Engineer: How does a minibinder hold a site that offers mostly strand backbone, with greasy side chains scattered among charged ones? The target is an immunoglobulin I-set domain-containing protein from Strongyloidea.

Target sequence: MPAPVIYGEPKIRSTENGSVFLEVVVTGADPTKTKWMLQGKELEQNECYIFSHSDEGGNRKKLTCEIKDFDKPLAGEYKAVFYSADGENSATFNVTAGSKVFSIA

Starting binder: GATYNATIDPPQTVTHDGRTFHMRLMSFPDNGEPVALLNLTITDADGTETERELRIDDDPPTVEPDDDDIYTLTELN

In silico complex, binder last:
């Protein structure tokens, strides 16, 4: 089984609830074996991190990590590592906390 | 593997004209996309919420929560 292949571009998005979603679509992966990492350490699903996956048609799977209540301490290098029977691949999300401030007039 | 970069600002809350503006900016400077997206929720004094997603380019964005009010969001610094 060849290593999984990334389909399209990985995405980072935010919602009005303050969550940040790290998303990548892959072909040929067993989504149940996906690892999510921050700064080289494997993350566990908990109140801060929700892992999920969904079918996208064909053999494409969308792999998702939701970061709840994103703020400066949660910034860093995130990595999704995904596997086939005989191969692996990864997507890296470098998330930087910004400091822009807005005014209303 | 592939690498993707983004800057995500911490959420900001500003009170103006009795409304609460809750904002979060994302920008994607290293991906070849010159796009900055602002997620905005405006809460009126009566608790009514208006949600917007605004693209931020060279010009300051505006938002019109009702027919009578237009606000300009200006980046400081």
């Amino acid at each position: 089984m060849p290593a999984p292949v990334i389909y399209g571009e990985p995405k980072i998005r935010s919602t009005e609830n303050g969550s940040v979603f790290l998303e990548v679509v892959v072909t040929g992966a067993d989504p149940t074996k996906t690892k999510w990492m921050l700064q080289g350490k494997e993350l566990e699903q908990n109140e801060c991190y929700i892992f999920s996956h969904s079918d996208e048609g064909g053999n494409r799977k969308k792999l998702t990590c939701e970061i709840k209540d994103f703020d400066k301490p949660l910034a860093g290098e995130y990595k999704a590592v995904f596997y086939s029977a005989d191969g692996e691949n990864s997507a890296t999300f470098n998330v930087t906390a910004g400091s822009k401030v807005f005014s209303i007039a | 593997g592939a690498t993707y970069n983004a800057t995500i600002d911490p959420p900001q809350t500003v009170t103006h004209d009795g409304r609460t503006f809750h904002m979060r900016l994302m920008s994607f400077p290293d991906n070849g996309e010159p796009v900055a997206l602002l997620n905005l929720t405006i809460t009126d004094a009566d608790g009514t919420e208006t949600e917007r997603e605004l693209r931020i380019d060279d010009d300051p964005p505006t938002v019109e929560p009702d027919d009578d009010d237009i606000y300009t969001l200006t980046e400081l610094n």

Analyst: The binder pairs its first strand with the target's Ser90 to Gly98, and its last with the target's tail, Val101 to Ala105. Every structure and outcome here is computed, not measured.

Engineer: What does the first trial, R24Y/Y71H, do?

Analyst: Binder Arg24 lies against target Ser14 and hydrogen-bonds to the backbone of Gly18 and Phe70, while binder Tyr71 touches target Ile104. Predicted affinity falls. The variant cannot be placed reliably, so contacts offer no explanation.

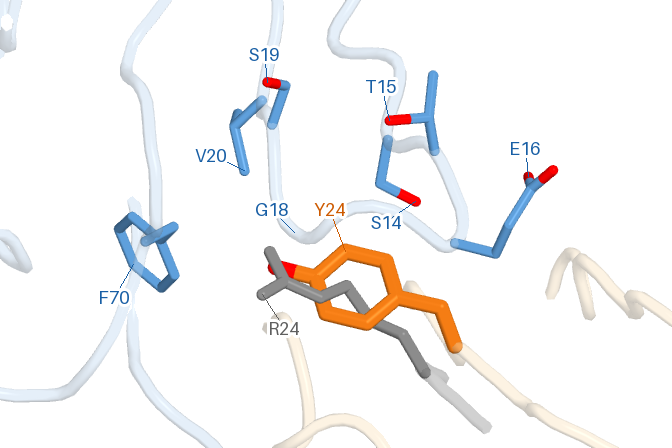
R24Y near target Ser14, Gly18 and Phe70, with the old side chain gray, the new one orange and target residues blue. Here and below, any dashes link polar atoms that lie close in one sampled model; only those that persist from model to model count as bonds in the text.

Engineer: And I8H, in the first strand?

Analyst: Ile8 nestles among target Val20, Phe70 and Val95. Predicted affinity is about the same. Histidine keeps the backbone bonds to target Thr96 and Gly98 and meets Leu74 instead, which may compensate. The starting design remains the current lead.

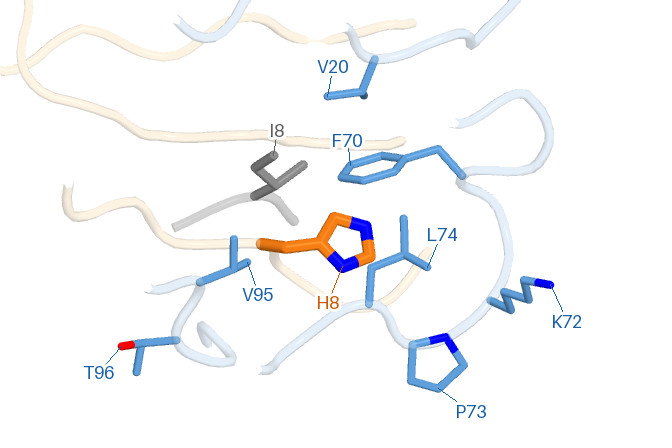
I8H among target Val20, Phe70, Leu74 and Val95.

Engineer: What about Y71F alone?

Analyst: The loop residue Tyr71 rests on target Ile104. The score hardly moves, and the mutation is not kept. Phenylalanine makes the same contact, suggesting that the hydroxyl adds little.

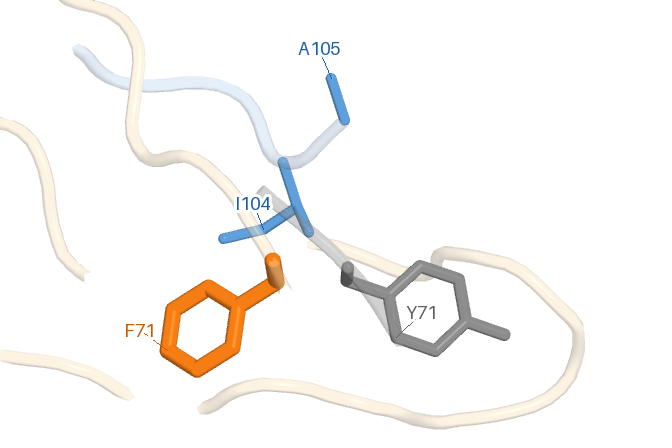
Y71F beside target Ile104 and Ala105.

Engineer: How does L73F fare?

Analyst: Leu73, in the last strand, also touches target Ile104. The mutation is predicted to improve binding and enters the current lead. Phenylalanine keeps that contact, and binder Leu76 now reaches target Phe102. The broader ring probably fits the hydrophobic tail more snugly.

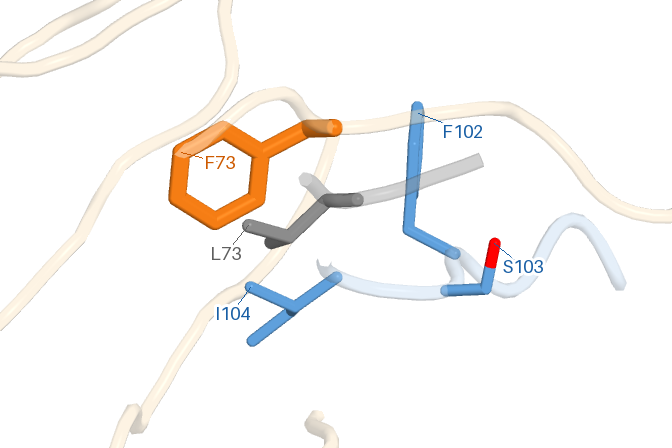
L73F beside target Phe102, Ser103 and Ile104.

Engineer: Next is T7Y/P11R/R24M/T72L.

Analyst: Thr7 touches target Thr96, Pro11 grazes target Glu16, Arg24 bonds to the backbone of target Gly18 and Phe70, and Thr72 pairs with target Ala105. Predicted affinity is far lower. Tyr7 and Leu72 preserve their contacts, and Arg11 bonds to the backbone of target Glu16. Met24 meets target Gly18 and Val20 but cannot donate arginine's hydrogen bonds, a plausible cost that is not isolated.

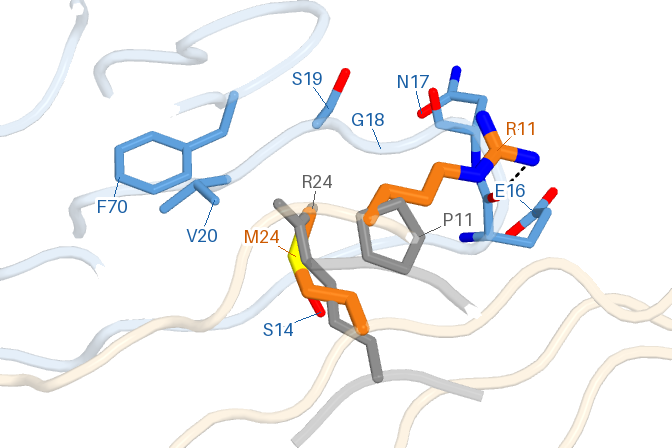
R24M and P11R near target Glu16, Asn17, Gly18, Val20 and Phe70.

Engineer: What happens with A6Y/F21W/E75K/L76V?

Analyst: Ala6 touches target Ile12, Phe21 touches target Ile104, Glu75 forms a salt bridge with target Lys100, and Leu76 lies along target Val101 to Ser103. The variant is predicted to bind much worse. No dependable pose emerges, so crowding by larger rings and repulsion between lysines are only guesses.

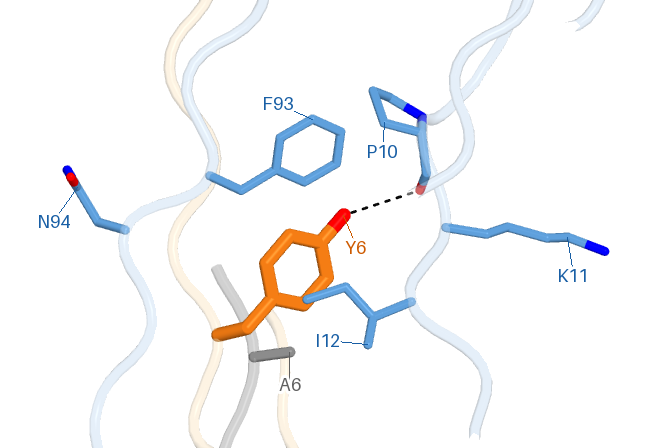
A6Y near target Pro10, Ile12 and Phe93.

Engineer: And Q12R/F28L/A36S/P60T?

Analyst: Gln12 touches target Val101 and bonds to the backbone of Phe102; the others have no lasting target contact. Predicted affinity rises, and all four are carried forward. Arg12 hydrogen-bonds to target Ser103, and Leu28 settles against target Pro10, Lys11 and Ile12. Ser36 and Thr60 make no stable contact. Arginine's reach and leucine's added packing may both help, but neither is tested alone.

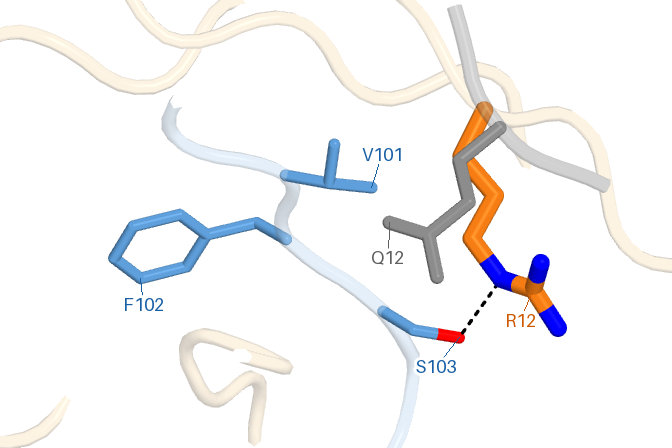
Q12R beside target Val101, Phe102 and Ser103.

Engineer: What comes of A2F/R24N?

Analyst: Ala2 pairs with target Ser90 and Thr92, and Arg24 now bonds to target Ser14 and the backbone of Phe70. The pair is far inferior by the score. Phe2 adds contact with target Ile6 and Pro10, but Asn24 loses its bonds, probably being too short. Binder Arg12 also loses its bond to target Ser103. Either mutation could be responsible.

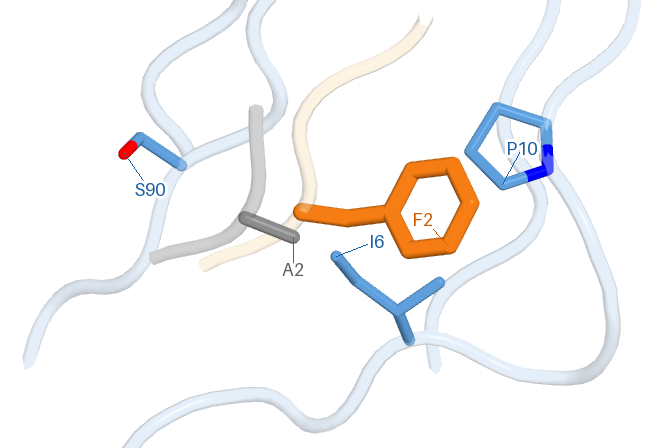
A2F near target Ile6, Pro10 and Ser90.

Engineer: Then R12Q/L25E/E53Y/E75R?

Analyst: Arg12 bonds to target Ser103, Leu25 and Glu75 lie against target Lys100 and Phe102, and Glu53 forms a salt bridge with target Lys11. Predicted affinity drops steeply. Gln12 returns to the backbone of target Phe102, and Tyr53 gives up the bridge. Glu25 brings charge against the target's aromatic ring, while Arg75 sits beside its lysine. Any of these might hurt.

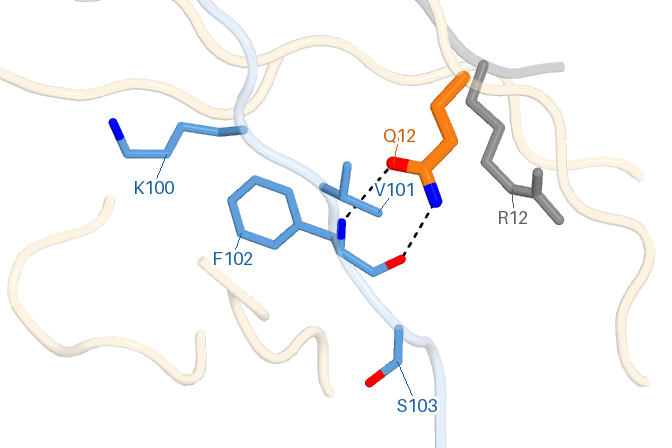
R12Q beside target Val101, Phe102 and Ser103.

Engineer: What does P10R do on its own?

Analyst: Pro10, in the loop after the first strand, rests against target Ser99 and Val101. The mutation is predicted to impair binding severely. Arginine trades that packing for a backbone bond to target Gly98, and binder Asp9 and Arg12 lose their bonds to target Ser99 and Ser103, respectively. Proline's compact, rigid ring may position its neighbours.

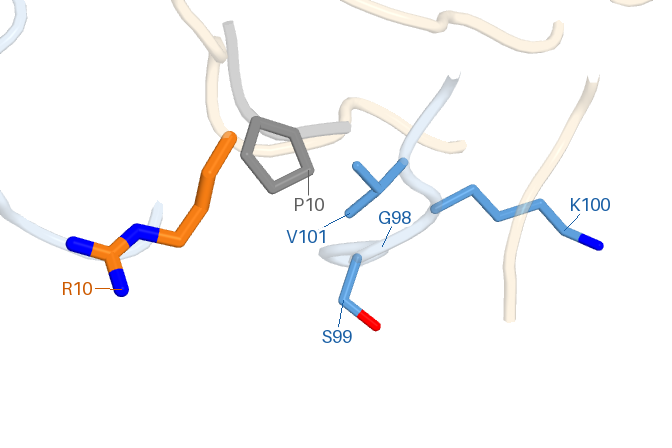
P10R near target Gly98, Ser99 and Val101.

Engineer: How about D30E/E49V?

Analyst: Asp30 sits near target Glu9, and Glu49 near target Glu16, each facing its own charge. Predicted affinity is higher, so both join the current lead. Glu30 only brushes target Glu9, and Val49 has no persistent contact. Less repulsion is the likely reason, though the mutations' shares are unknown.

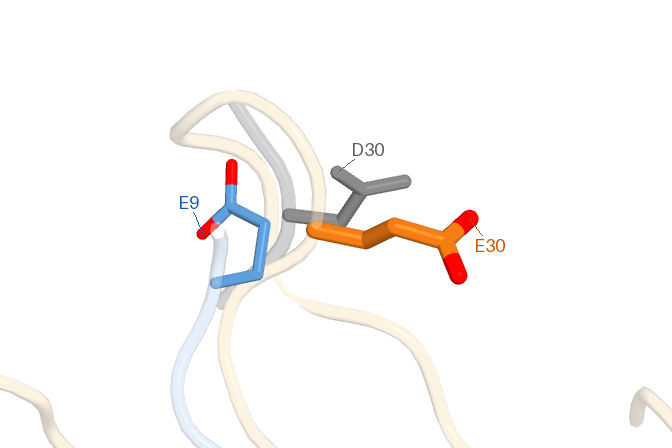
D30E beside target Glu9.

Engineer: And T3G/I8L/P10I/E53W?

Analyst: Thr3 touches target Thr92, and Ile8 meets target Ile12, Val20, Phe70 and Val95. Pro10 rests on target Ser99 and Val101, and Glu53 pairs with target Lys11. Predicted affinity falls sharply. Ile10 retains proline's contacts, but Gly3 scarcely reaches its partner, Leu8 keeps only target Val20 from its cluster, and Trp53 loses the bridge. These losses may add up, and glycine may also loosen the strand.

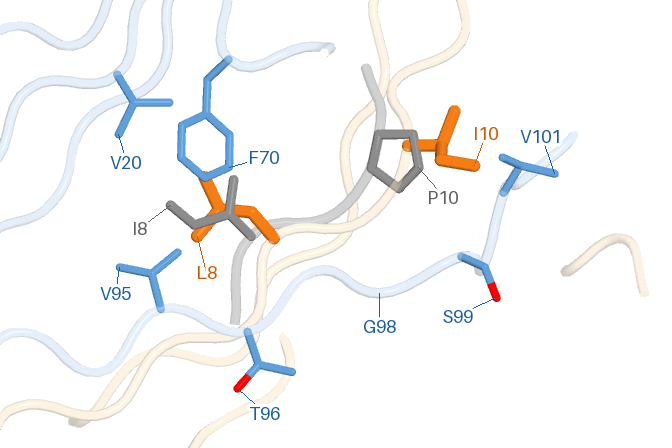
I8L and P10I near target Val20, Phe70, Val95, Ser99 and Val101.

Engineer: What about H16K/T43H?

Analyst: His16 touches target Ile104, and Thr43 skims target Glu16. Predicted affinity is essentially unchanged, and neither is kept. Lys16 maintains the contact and His43 bonds to target Glu16, but binder His22 lets go of target Thr15. Gain and loss may cancel.

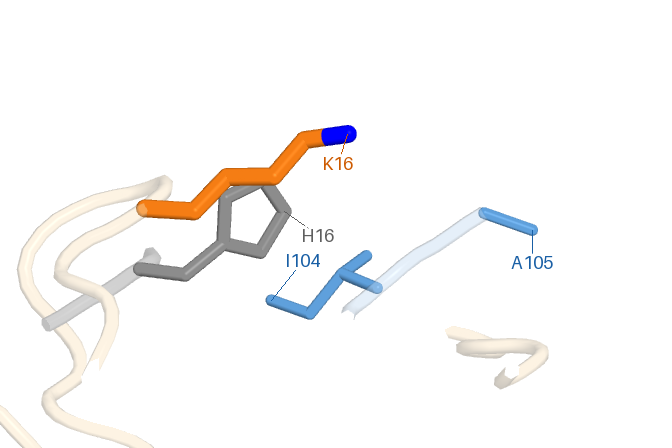
H16K beside target Ile104 and Ala105.

Engineer: What does G1D do at the binder's tip?

Analyst: Gly1 makes a backbone hydrogen bond to target Asn89. The variant is predicted to bind worse. Aspartate keeps that bond and adds one to target Ser90, while binder Arg24 loses its bond to target Phe70. The local contacts do not explain the decline.

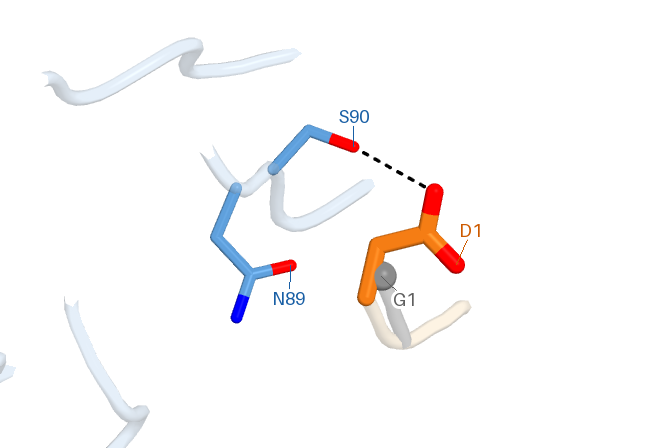
G1D beside target Asn89 and Ser90.

Engineer: And G32V/T74E?

Analyst: Gly32 is a loop residue that grazes target Glu9. Thr74 pairs with target Ser103 and touches Ala105. Predicted affinity is much lower, and the pose is too uncertain to interpret. Valine might strain the loop, or glutamate might suit the strand less than branched threonine does.

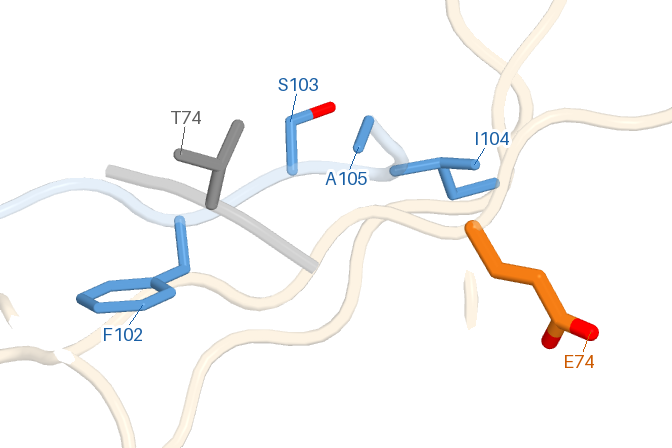
T74E laid onto the current lead's pose, beside target Phe102, Ser103, Ile104 and Ala105.

Engineer: How does M23D turn out?

Analyst: Met23, in the third strand, lies against target Ser103, between Phe102 and Ile104. The mutation is far inferior by the score. Aspartate makes no lasting contact, and binder Asp9 and Pro10 lose interactions with target Ser99. A short, charged side chain probably suits these greasy surroundings poorly, since it must shed water to enter them.

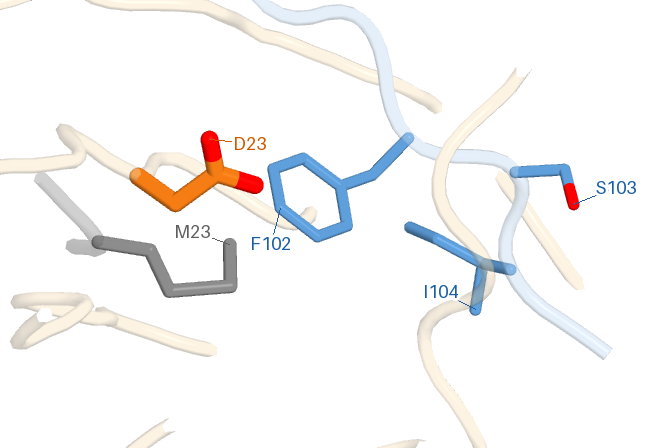
M23D near target Phe102, Ser103 and Ile104.

Engineer: What of G1L/L25K/E53F/L76A?

Analyst: Gly1 bonds to target Asn89, Leu25 touches target Lys100 and Phe102, Glu53 pairs with target Lys11, and Leu76 covers target Val101 and Ser103. The set is predicted to impair binding greatly. Leu1 loses its bond, Phe53 loses the bridge, and Ala76 keeps only backbone pairing. Lys25 stays in contact but brings positive charge to the target's lysine. No single cause stands out.

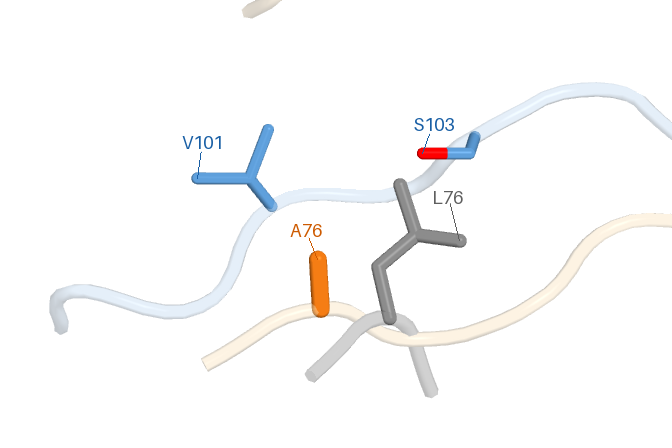
L76A beside target Val101 and Ser103.

Engineer: And P10M/F73V?

Analyst: Pro10 touches target Ser99 and Val101, and Phe73 covers target Ser103 and Ile104. Predicted affinity is lower. Met10, like arginine earlier, swaps its packing for a backbone bond to target Gly98. The smaller Val73 leaves its partners for target Phe102. Both plausibly loosen the hold on the tail.

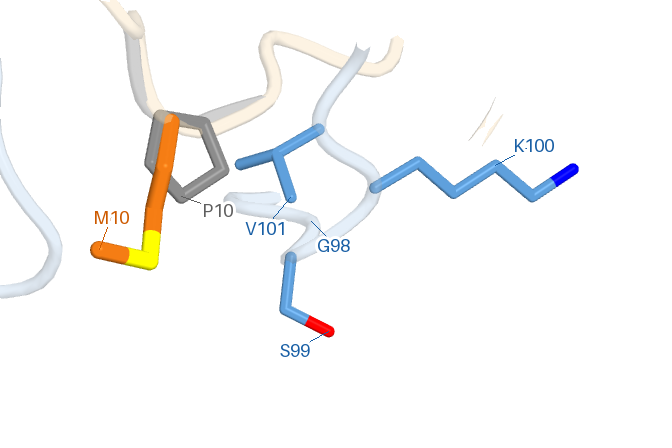
P10M near target Gly98, Ser99 and Val101.

Engineer: Which design is best overall?

Analyst: The current lead, carrying Q12R/F28L/D30E/A36S/E49V/P60T/L73F. It is predicted to bind far better than the start, with a confidently modelled interface.

Final binder: GATYNATIDPPRTVTHDGRTFHMRLMSLPENGEPVSLLNLTITDADGTVTERELRIDDDTPTVEPDDDDIYTFTELN

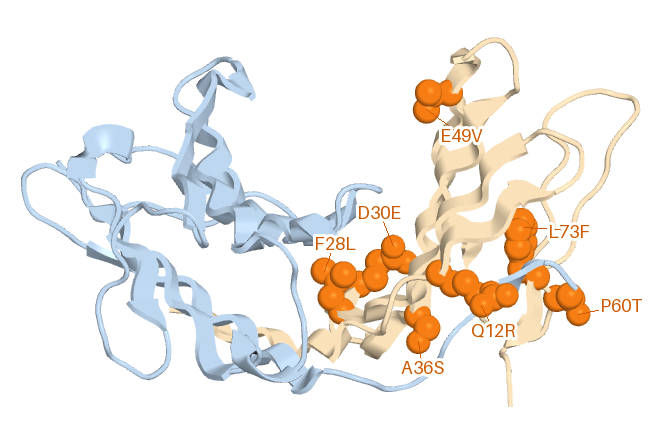
The final complex, with the target pale blue, the binder pale orange and side chains that differ from the start as orange spheres.

Engineer: So what does this target want from a binder?

Analyst: The predictions favor backbone pairing along both target stretches, using binder residues 2 to 8 and 72 to 76, with hydrophobic cover for the tail. Single mutations give the firmest guidance: phenylalanine over leucine at binder position 73, proline over arginine at 10, methionine over aspartate at 23, and glycine over aspartate at 1. Binder positions 8 and 71 tolerate histidine and phenylalanine, respectively.

Combined mutations point more tentatively to long hydrogen-bond donors in binder Arg12 and Arg24, nonpolar packing from Leu25, Leu28 and Leu76, and an acid at binder position 53 facing target Lys11. The predictions argue against charge in the tail's greasy surroundings and, less firmly, against acids crowding target Glu9 and Glu16 or bases beside target Lys100.